# Fitting a minibinder to Nocardia adenylate kinase

The surface this binder covers on Nocardia adenylate kinase is mostly helical, with exposed hydrophobic side chains, charged neighbours and loops whose backbone is open to hydrogen bonding. The binder has 65 residues and lays its second helix across this site.

Target sequence: MRLMMSGPLGSGAAAQQERVAEHWRIPAIDLGVAVRAEIDADTALGRRAIELFDRGAELGDALPVDMLLSHLDRVAAEQGFLLAGLPSSVPQAELLTRRLMMRGTPLRAVVLLDEPAEQTMARVAARAGFDASAADGFRERFALYESTQRPVLEFYRDHARQGGIPCYTVPVTGDADEVFARIVDALE

Starting binder: MRDKEVKRFKKKIEKLKKKMKENGNDNPESIKVYFQILEGLMDKFGLSEEDKEYLEDYFKELFFS

The predicted pose of the binder on its target:
């Protein structure tokens, strides 16, 4: 089972990703984990990432994808994997998708926990008890999310419409068990 | 000792912002990946959770102010 799974900020997506990974007995991996693992292990890719960081140099699309694939080779043996989150850009999504296909390990599905942005903001604000002054930092984080994640989400939806990897949009309404049941039902 | 490492990381973040502007690669996608590299560096150097949180907030303030 090879999955990519993303959800709105504060939707409980992280808990669902963990639960889905446990259900299929596959590791859950995000780019942040992969980057940290490469740096901690002092790999050539990790050293390259630090070098580019120190220079403020162009990262390109390949380095993040290479670090993710290198980490997958170490941890995602034959059982598969769950990629927690989306690539940070459409070019990175294209490159990752192509490289997984060329390796004979294409994604089986992309699962998108999705809702209107206004509903996400309202839920997170209500749960955290935000006042108006605390909401500015949240708006900035949400704007960054929308500017980077929405285009990648649409890339995978378009890819599916063109006969590519199946893409399932799963409502985040109801409790965690109901959301999980919808995810499992979509993937059967 | 702790203040010394935090000050060192603050300078790294400031230099990064300056270099990214000079190179014209201060786009949101690059900033996200650089943030993850910063987290990896902080882990490798064994910074406390308090110091990591401070530096993460400093990064966000610097890049989104």
């Amino acid at each position: 089972m090879r999955l990519m799974m993303s959800g709105p900020l504060g939707s409980g997506a992280a808990a669902q990703q963990e639960r889905v990974a446990e259900h299929w007995r596959i590791p859950a991996i995000d780019l942040g984990v992969a980057v940290r693992a490469e740096i901690d292990a002092d790999t050539a890719l990790g050293r390259r990432a630090i070098e580019l960081f120190d220079r403020g140099a162009e990262l390109g699309d390949a380095l993040p994808v290479d670090m993710l694939l290198s980490h997958l080779d170490r941890v995602a043996a034959e059982q598969g994997f769950l990629l927690a989150g989306l690539p940070s850009s459409v070019p990175q999504a294209e490159l990752l998708t192509r490289r997984l296909m060329m390796r004979g390990t294409p994604l089986r599905a992309v699962v998108l926990l999705d809702e209107p942005a206004e509903q996400t903001m309202a839920r997170v604000a209500a749960r955290a008890g935000f006042d108006a002054s605390a909401a500015d930092g949240f708006r900035e984080r949400f704007a960054l999310y929308e500017s980077t994640q929405r285009p990648v989400l649409e890339f995978y939806r378009d890819h599916a419409r063109q006969g590519g990897i199946p893409c399932y949009t799963v409502p985040v309404t109801g409790d965690a068990d109901e959301v999980f049941a919808r995810i499992v039902d979509a993937l059967e | 000792m702790r203040d010394k490492e935090v000050k060192r990381f603050k300078k790294k973040i400031e230099k990064l912002k300056k270099k990214m502007k000079e190179n014209g690669n201060d786009n949101p996608e690059s900033i996200k990946v650089y943030f993850q590299i910063l987290e990896g560096l902080m882990d490798k150097f064994g910074l406390s959770e308090e110091d990591k949180e401070y530096l993460e907030d400093y990064f966000k303030e610097l890049f989104f102010s």

Nothing here is measured in a lab: every structure and every outcome is a computed prediction. Each design adds substitutions to the parent, the best binder so far, and is compared with it.

## Design 1: L16F

Problem: Does the binder bind the target better with L16F?

Solution: No, it is predicted to bind far worse. In the binder's first helix, Phe16 rests on target Phe53 as leucine does, but binder Lys19, Met20 and Asn23 lose contacts with target Arg55 and Gly56. The ring may be too bulky here. The parent stays.

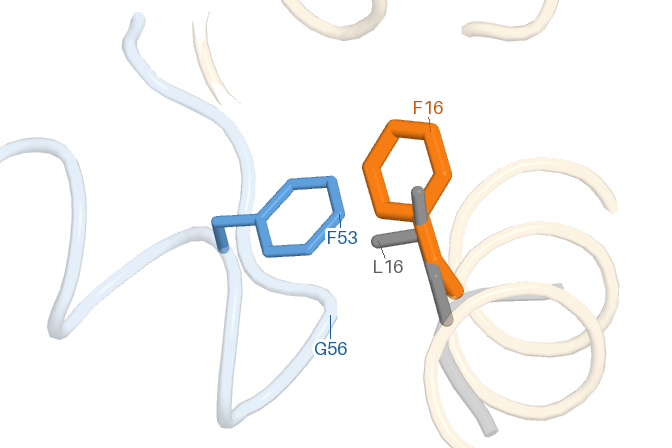
L16F beside target Phe53 and Gly56, with the old side chain gray, the new one orange and target residues blue. Each close-up shows one of several predicted models, with close polar atoms joined by dashes; the text follows the consensus of the predictions, so the two can differ.

## Design 2: M20H/P28R/D43M

Problem: What's the effect of M20H/P28R/D43M on binding?

Solution: Negative, by prediction. The binder shifts, with His20 hydrogen bonding to target Glu58 and position 28 leaving target Leu144 for Gly7 and Tyr145. Met43 cannot make the aspartate's salt bridge to target Arg36. That loss may matter, but no substitution is isolated, and all are dropped.

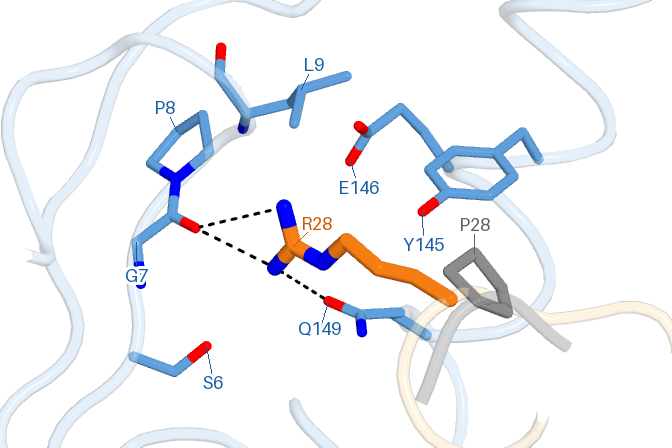
P28R, with the old binder overlaid on the new pose, near target Gly7, Tyr145 and Gln149.

## Design 3: E39F

Problem: Does E39F leave the binder's affinity intact?

Solution: No, predicted affinity drops sharply. Glu39, in the binder's second helix, forms a salt bridge with target Arg36. Phenylalanine only grazes that arginine and the binder moves, suggesting that this spot favors a negative charge. Glu39 stays.

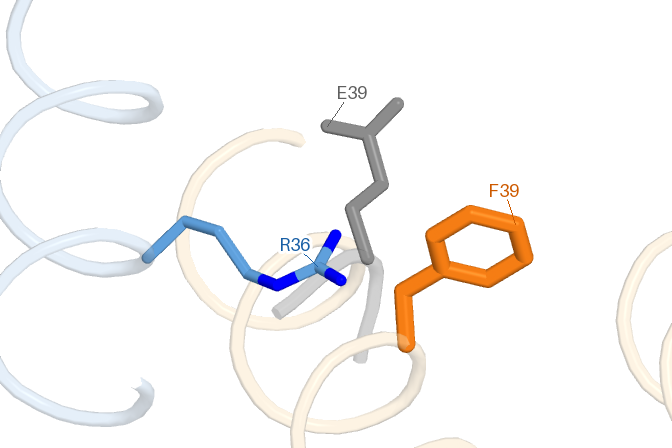
E39F beside target Arg36.

## Design 4: L38W/E39L/L41Q

Problem: For binding, is L38W/E39L/L41Q an upgrade or a downgrade?

Solution: A predicted downgrade. Binder Trp38 still meets target Phe53, and Gln41 meets target Ile50 and Phe53, although the pose changes. Leu39 forfeits the salt bridge to target Arg36. Either that loss or a polar glutamine on a greasy patch could contribute. None is kept.

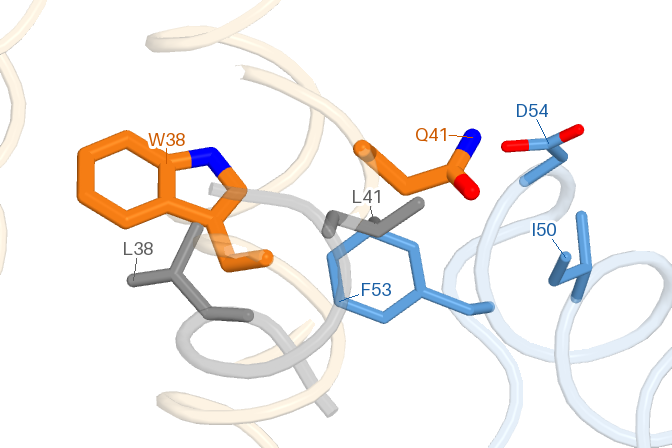
L41Q and L38W near target Ile50, Phe53 and Asp54.

## Design 5: K12H/N25F/F64N

Problem: Is K12H/N25F/F64N a stronger binder?

Solution: No, it is modelled as weaker. His12 gives up a salt bridge to target Asp54, and the binder's loop residue 25 trades hydrogen bonds with the backbone of target Gly56 and Ala57 for packing against Glu58. Asn64 gains a hydrogen bond to target Arg141. The effects cannot be separated, and the parent stands.

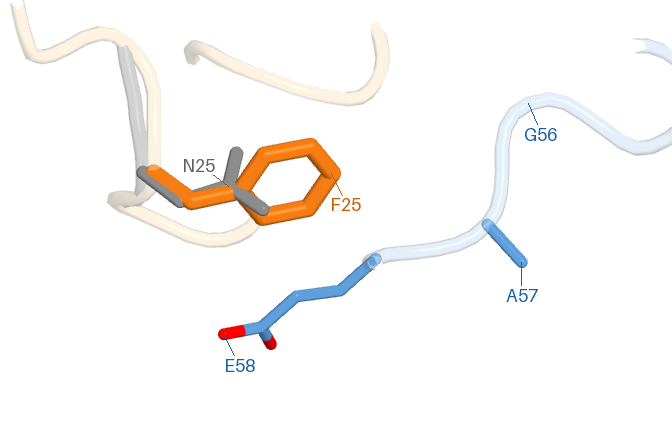
N25F, with the old binder overlaid on the new pose, near target Gly56, Ala57 and Glu58.

## Design 6: M20Y

Problem: Does the binder bind better with M20Y?

Solution: No, the prediction is worse. Met20, in the binder's first helix, lies against target Gly56, whereas tyrosine finds no stable partner and the binder shifts. A flexible chain may fit this loop better than a rigid ring. Met20 stays.

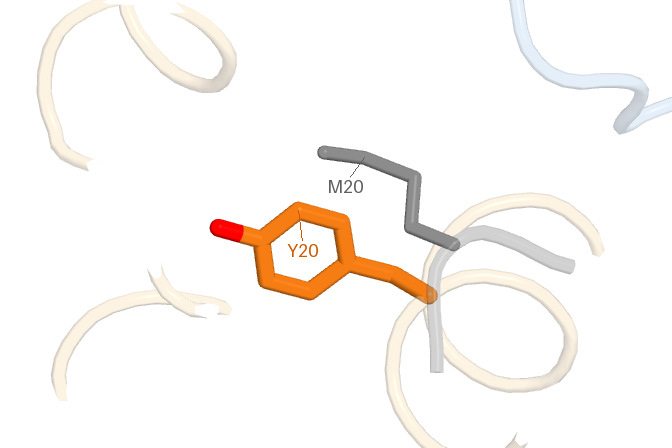
M20Y, with the old binder overlaid on the new pose and no target residue near enough to draw.

## Design 7: E29A

Problem: What's the effect of E29A on binding?

Solution: Neutral in the model, so it is not kept. Early in the binder's second helix, alanine retains target Ser88 but loses Thr148. The pose shifts and the three contacts lost in design 1 vanish again, so their loss alone is unlikely to explain the earlier drops.

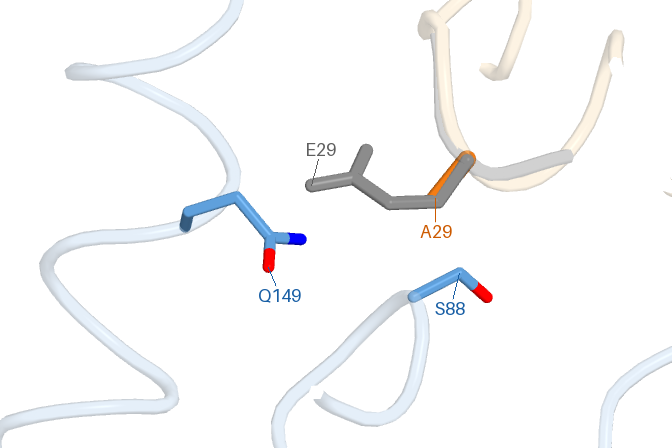
E29A, with the old binder overlaid on the new pose, near target Ser88 and Gln149.

## Design 8: K32L

Problem: Does K32L leave affinity intact?

Solution: Yes, predicted affinity is intact. Binder Lys32 only brushes target Leu86, Ser88 and Gln149, while leucine settles against Thr148. This apparently adds little, and the parent is unchanged.

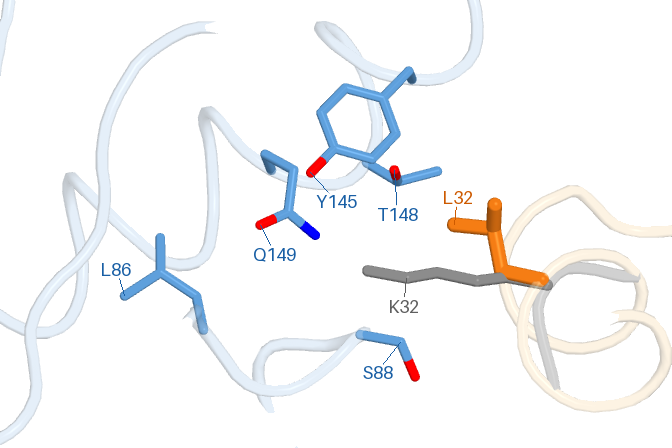
K32L near target Leu86, Ser88, Thr148 and Gln149.

## Design 9: K60F

Problem: Is K60F an upgrade or a downgrade?

Solution: A predicted upgrade. Lys60, in the binder's third helix, has no lasting target contact, but phenylalanine lies against target Glu140, Arg141 and Leu144. The ring probably covers the leucine and the nonpolar stems of the charged residues, outweighing some packing lost along the binder's second helix. This becomes the parent.

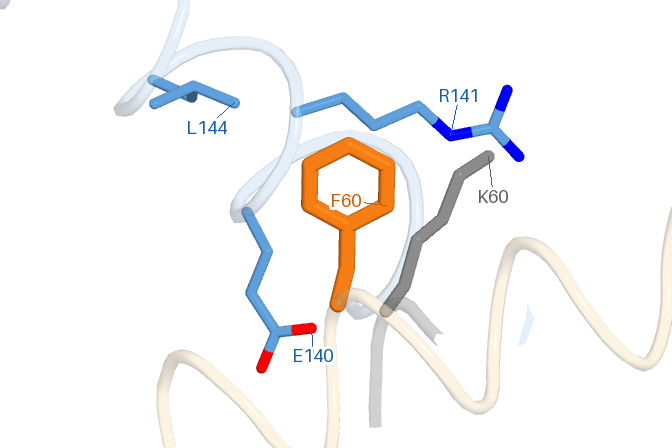
K60F beside target Glu140, Arg141 and Leu144.

## Design 10: K32I

Problem: Is K32I a stronger binder?

Solution: No, it is expected to bind about as well. In the new parent, Lys32 already touches target Ser88, Leu144 and Thr148, and isoleucine does the same. Charge seems unimportant here, and lysine stays.

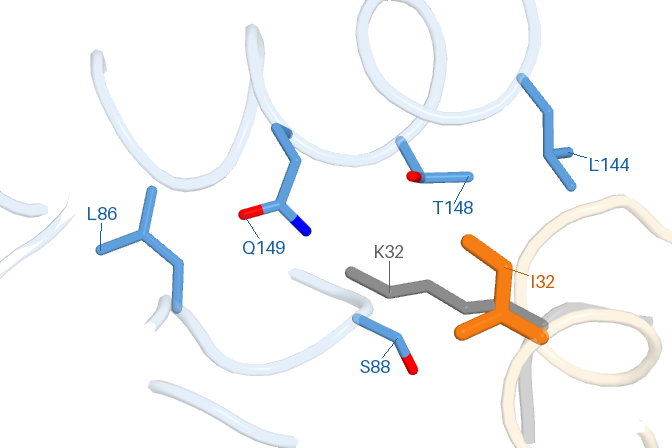
K32I near target Ser88, Leu144 and Thr148.

## Design 11: V33I/Y34F/E61K

Problem: Does the binder bind better with V33I/Y34F/E61K?

Solution: No, predicted binding is about the same. Binder Ile33 keeps target Leu59 and Pro64, while Lys61 has no steady partner. Phe34 loses tyrosine's hydrogen bonds to the backbone of target Leu52 and Ala57 but still sits among Leu52, Phe53 and Leu59. The ring may matter more than the hydroxyl. The parent stays.

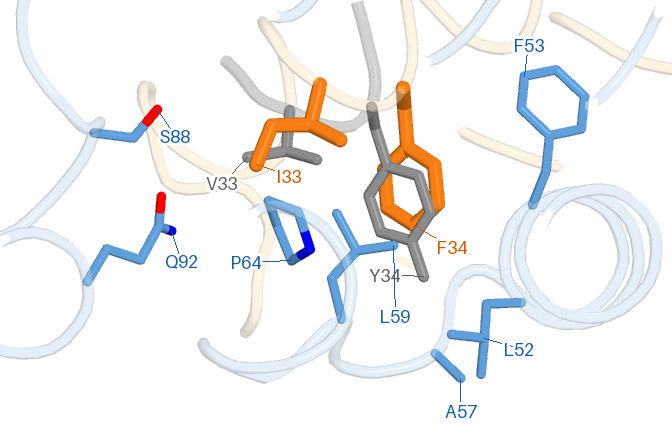
Y34F and V33I near target Leu52, Phe53, Leu59 and Pro64.

## Design 12: L38F

Problem: What does L38F do to binding?

Solution: The computed effect is neutral. Both side chains lean on target Phe53 from the binder's second helix, and the ring finds no additional partner. Leu38 remains.

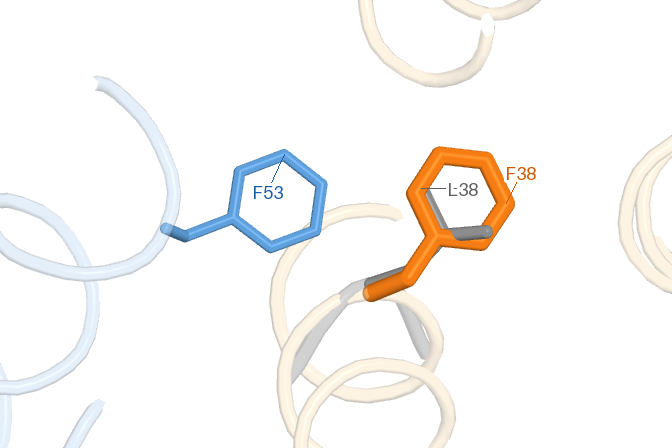
L38F beside target Phe53.

## Design 13: N25V/E29A/Q36F

Problem: Does N25V/E29A/Q36F leave affinity unchanged?

Solution: No, predicted affinity actually increases. Binder Gln36 touches only target Leu31, while phenylalanine also covers Gly32 and Val35. Val25 swaps hydrogen bonds to the target backbone for packing against target Glu58, and position 29 moves from target Ser89 to Ser88. A ring on a nonpolar patch is a plausible cause, although Q36F is not tested alone. All three enter the parent.

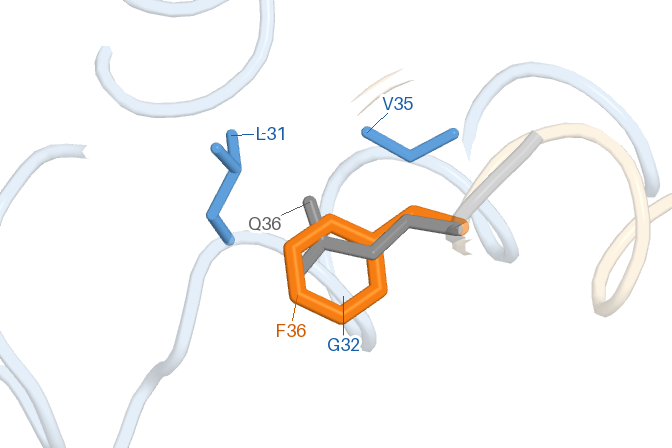
Q36F beside target Leu31, Gly32 and Val35.

## Design 14: K19N

Problem: Is K19N an upgrade or a downgrade?

Solution: Neither; the model sees a sideways move. Asn19, in the binder's first helix, stays against target Arg55 and adds a hydrogen bond to the Asp54 backbone, which may merely replace one with water. It is not carried forward.

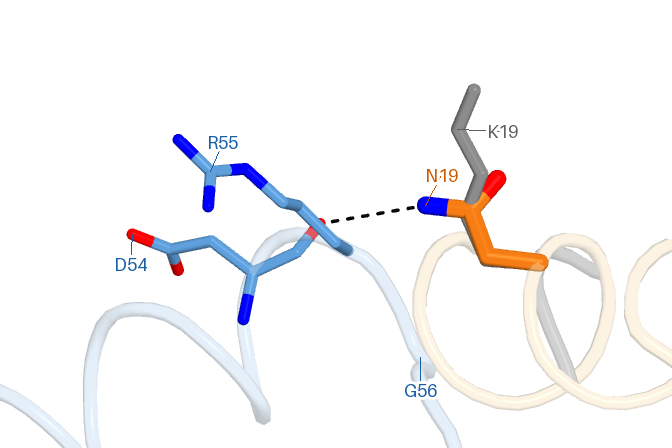
K19N near target Asp54, Arg55 and Gly56.

## Design 15: L16N/N27Q/E56Y

Problem: Is L16N/N27Q/E56Y a stronger binder?

Solution: No, it is predicted to be weaker. Binder Asn16 still touches target Phe53 and hydrogen bonds to its backbone, while Gln27 and Tyr56 hold no steady target contact. Losing hydrophobic leucine is a likely cause, though the other substitutions could affect the binder's fold. All are dropped.

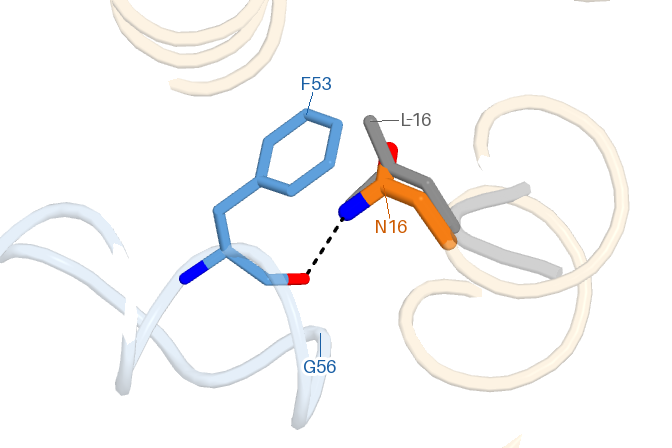
L16N beside target Phe53 and Gly56.

## Design 16: K15H/M20K/I37G

Problem: Does the binder bind better with K15H/M20K/I37G?

Solution: No, the prediction is far worse, and the binder cannot be placed reliably. In the parent, Lys15 skims target Asp54, Met20 meets target Gly56, and Ile37 nestles among target Ile39, Ala49 and Phe53. Glycine would empty that niche and could loosen the helix, but may share the blame. The parent stands.

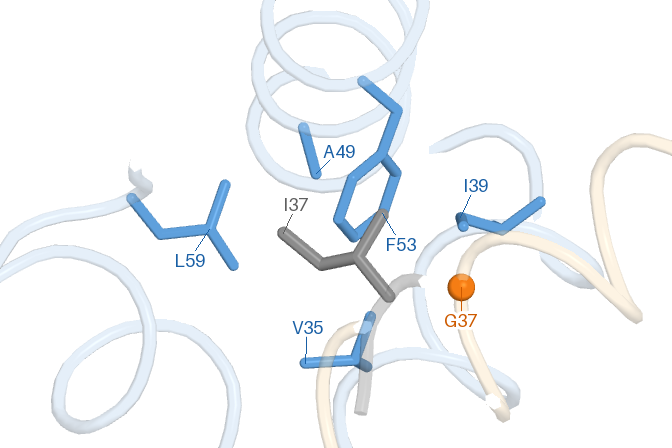
I37G near target Ile39, Ala49 and Phe53.

## Design 17: I37R

Problem: What's the effect of I37R on binding?

Solution: Strongly negative, by prediction. No trustworthy pose emerges, so the new contacts are unknown. The hydrophobic niche around binder Ile37 presumably cannot accommodate a long, charged side chain. Isoleucine stays.

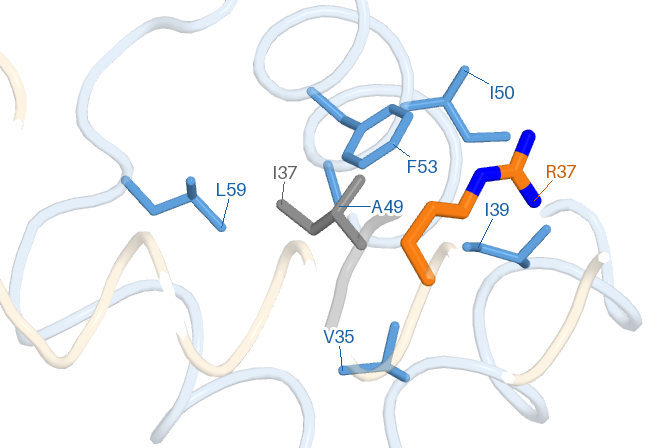
I37R near target Val35, Ile39, Ala49 and Phe53.

## Design 18: Y54D

Problem: Does Y54D leave affinity intact?

Solution: Yes, computed affinity holds. Neither residue at this position in the binder's third helix engages the target steadily, which probably explains the tolerance. The parent is retained.

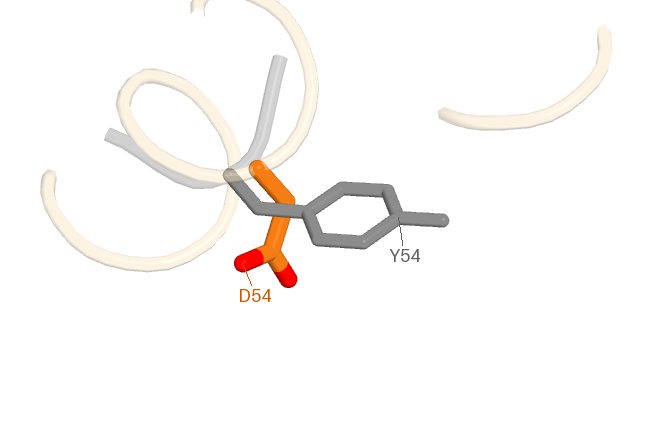
Y54D, with no target residue near enough to draw.

## What this target wants from a binder

The best binder is design 13, which carries N25V/E29A/Q36F/K60F. It is predicted to be far better than the start, with a confidently modelled interface.

Final binder: MRDKEVKRFKKKIEKLKKKMKENGVDNPASIKVYFFILEGLMDKFGLSEEDKEYLEDYFFELFFS

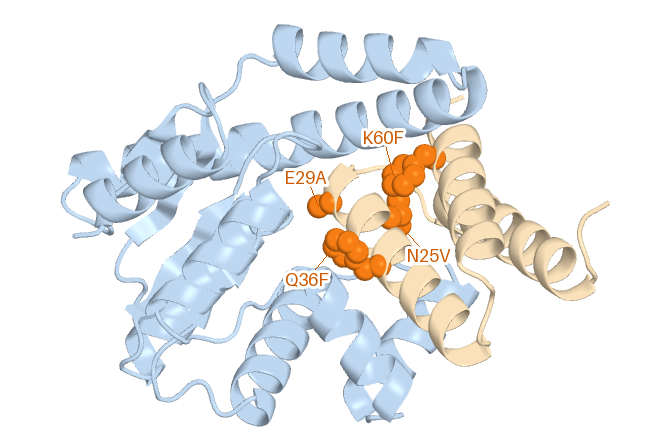
The final complex, with the target pale blue, the binder pale orange and the substituted side chains as orange spheres.

The predictions favor a hydrophobic core around target Phe53, made of binder Leu16, Tyr34, Ile37, Leu38 and Leu41. Positions 34 and 38 accept phenylalanine, while 16 and 37 do best with their original branched, nonpolar side chains. They also favor phenylalanine at binder position 60, against target Arg141 and Leu144, and less certainly at 36, against target Leu31 and Val35. Opposite target Arg36, they prefer an acidic residue at binder position 39 and possibly 43.

The models argue against arginine or, probably, glycine at binder position 37, and against aromatic rings at 16, 20 and 39. Binder positions 19, 29, 32 and 54 tolerate the single substitutions tried, with no predicted gain.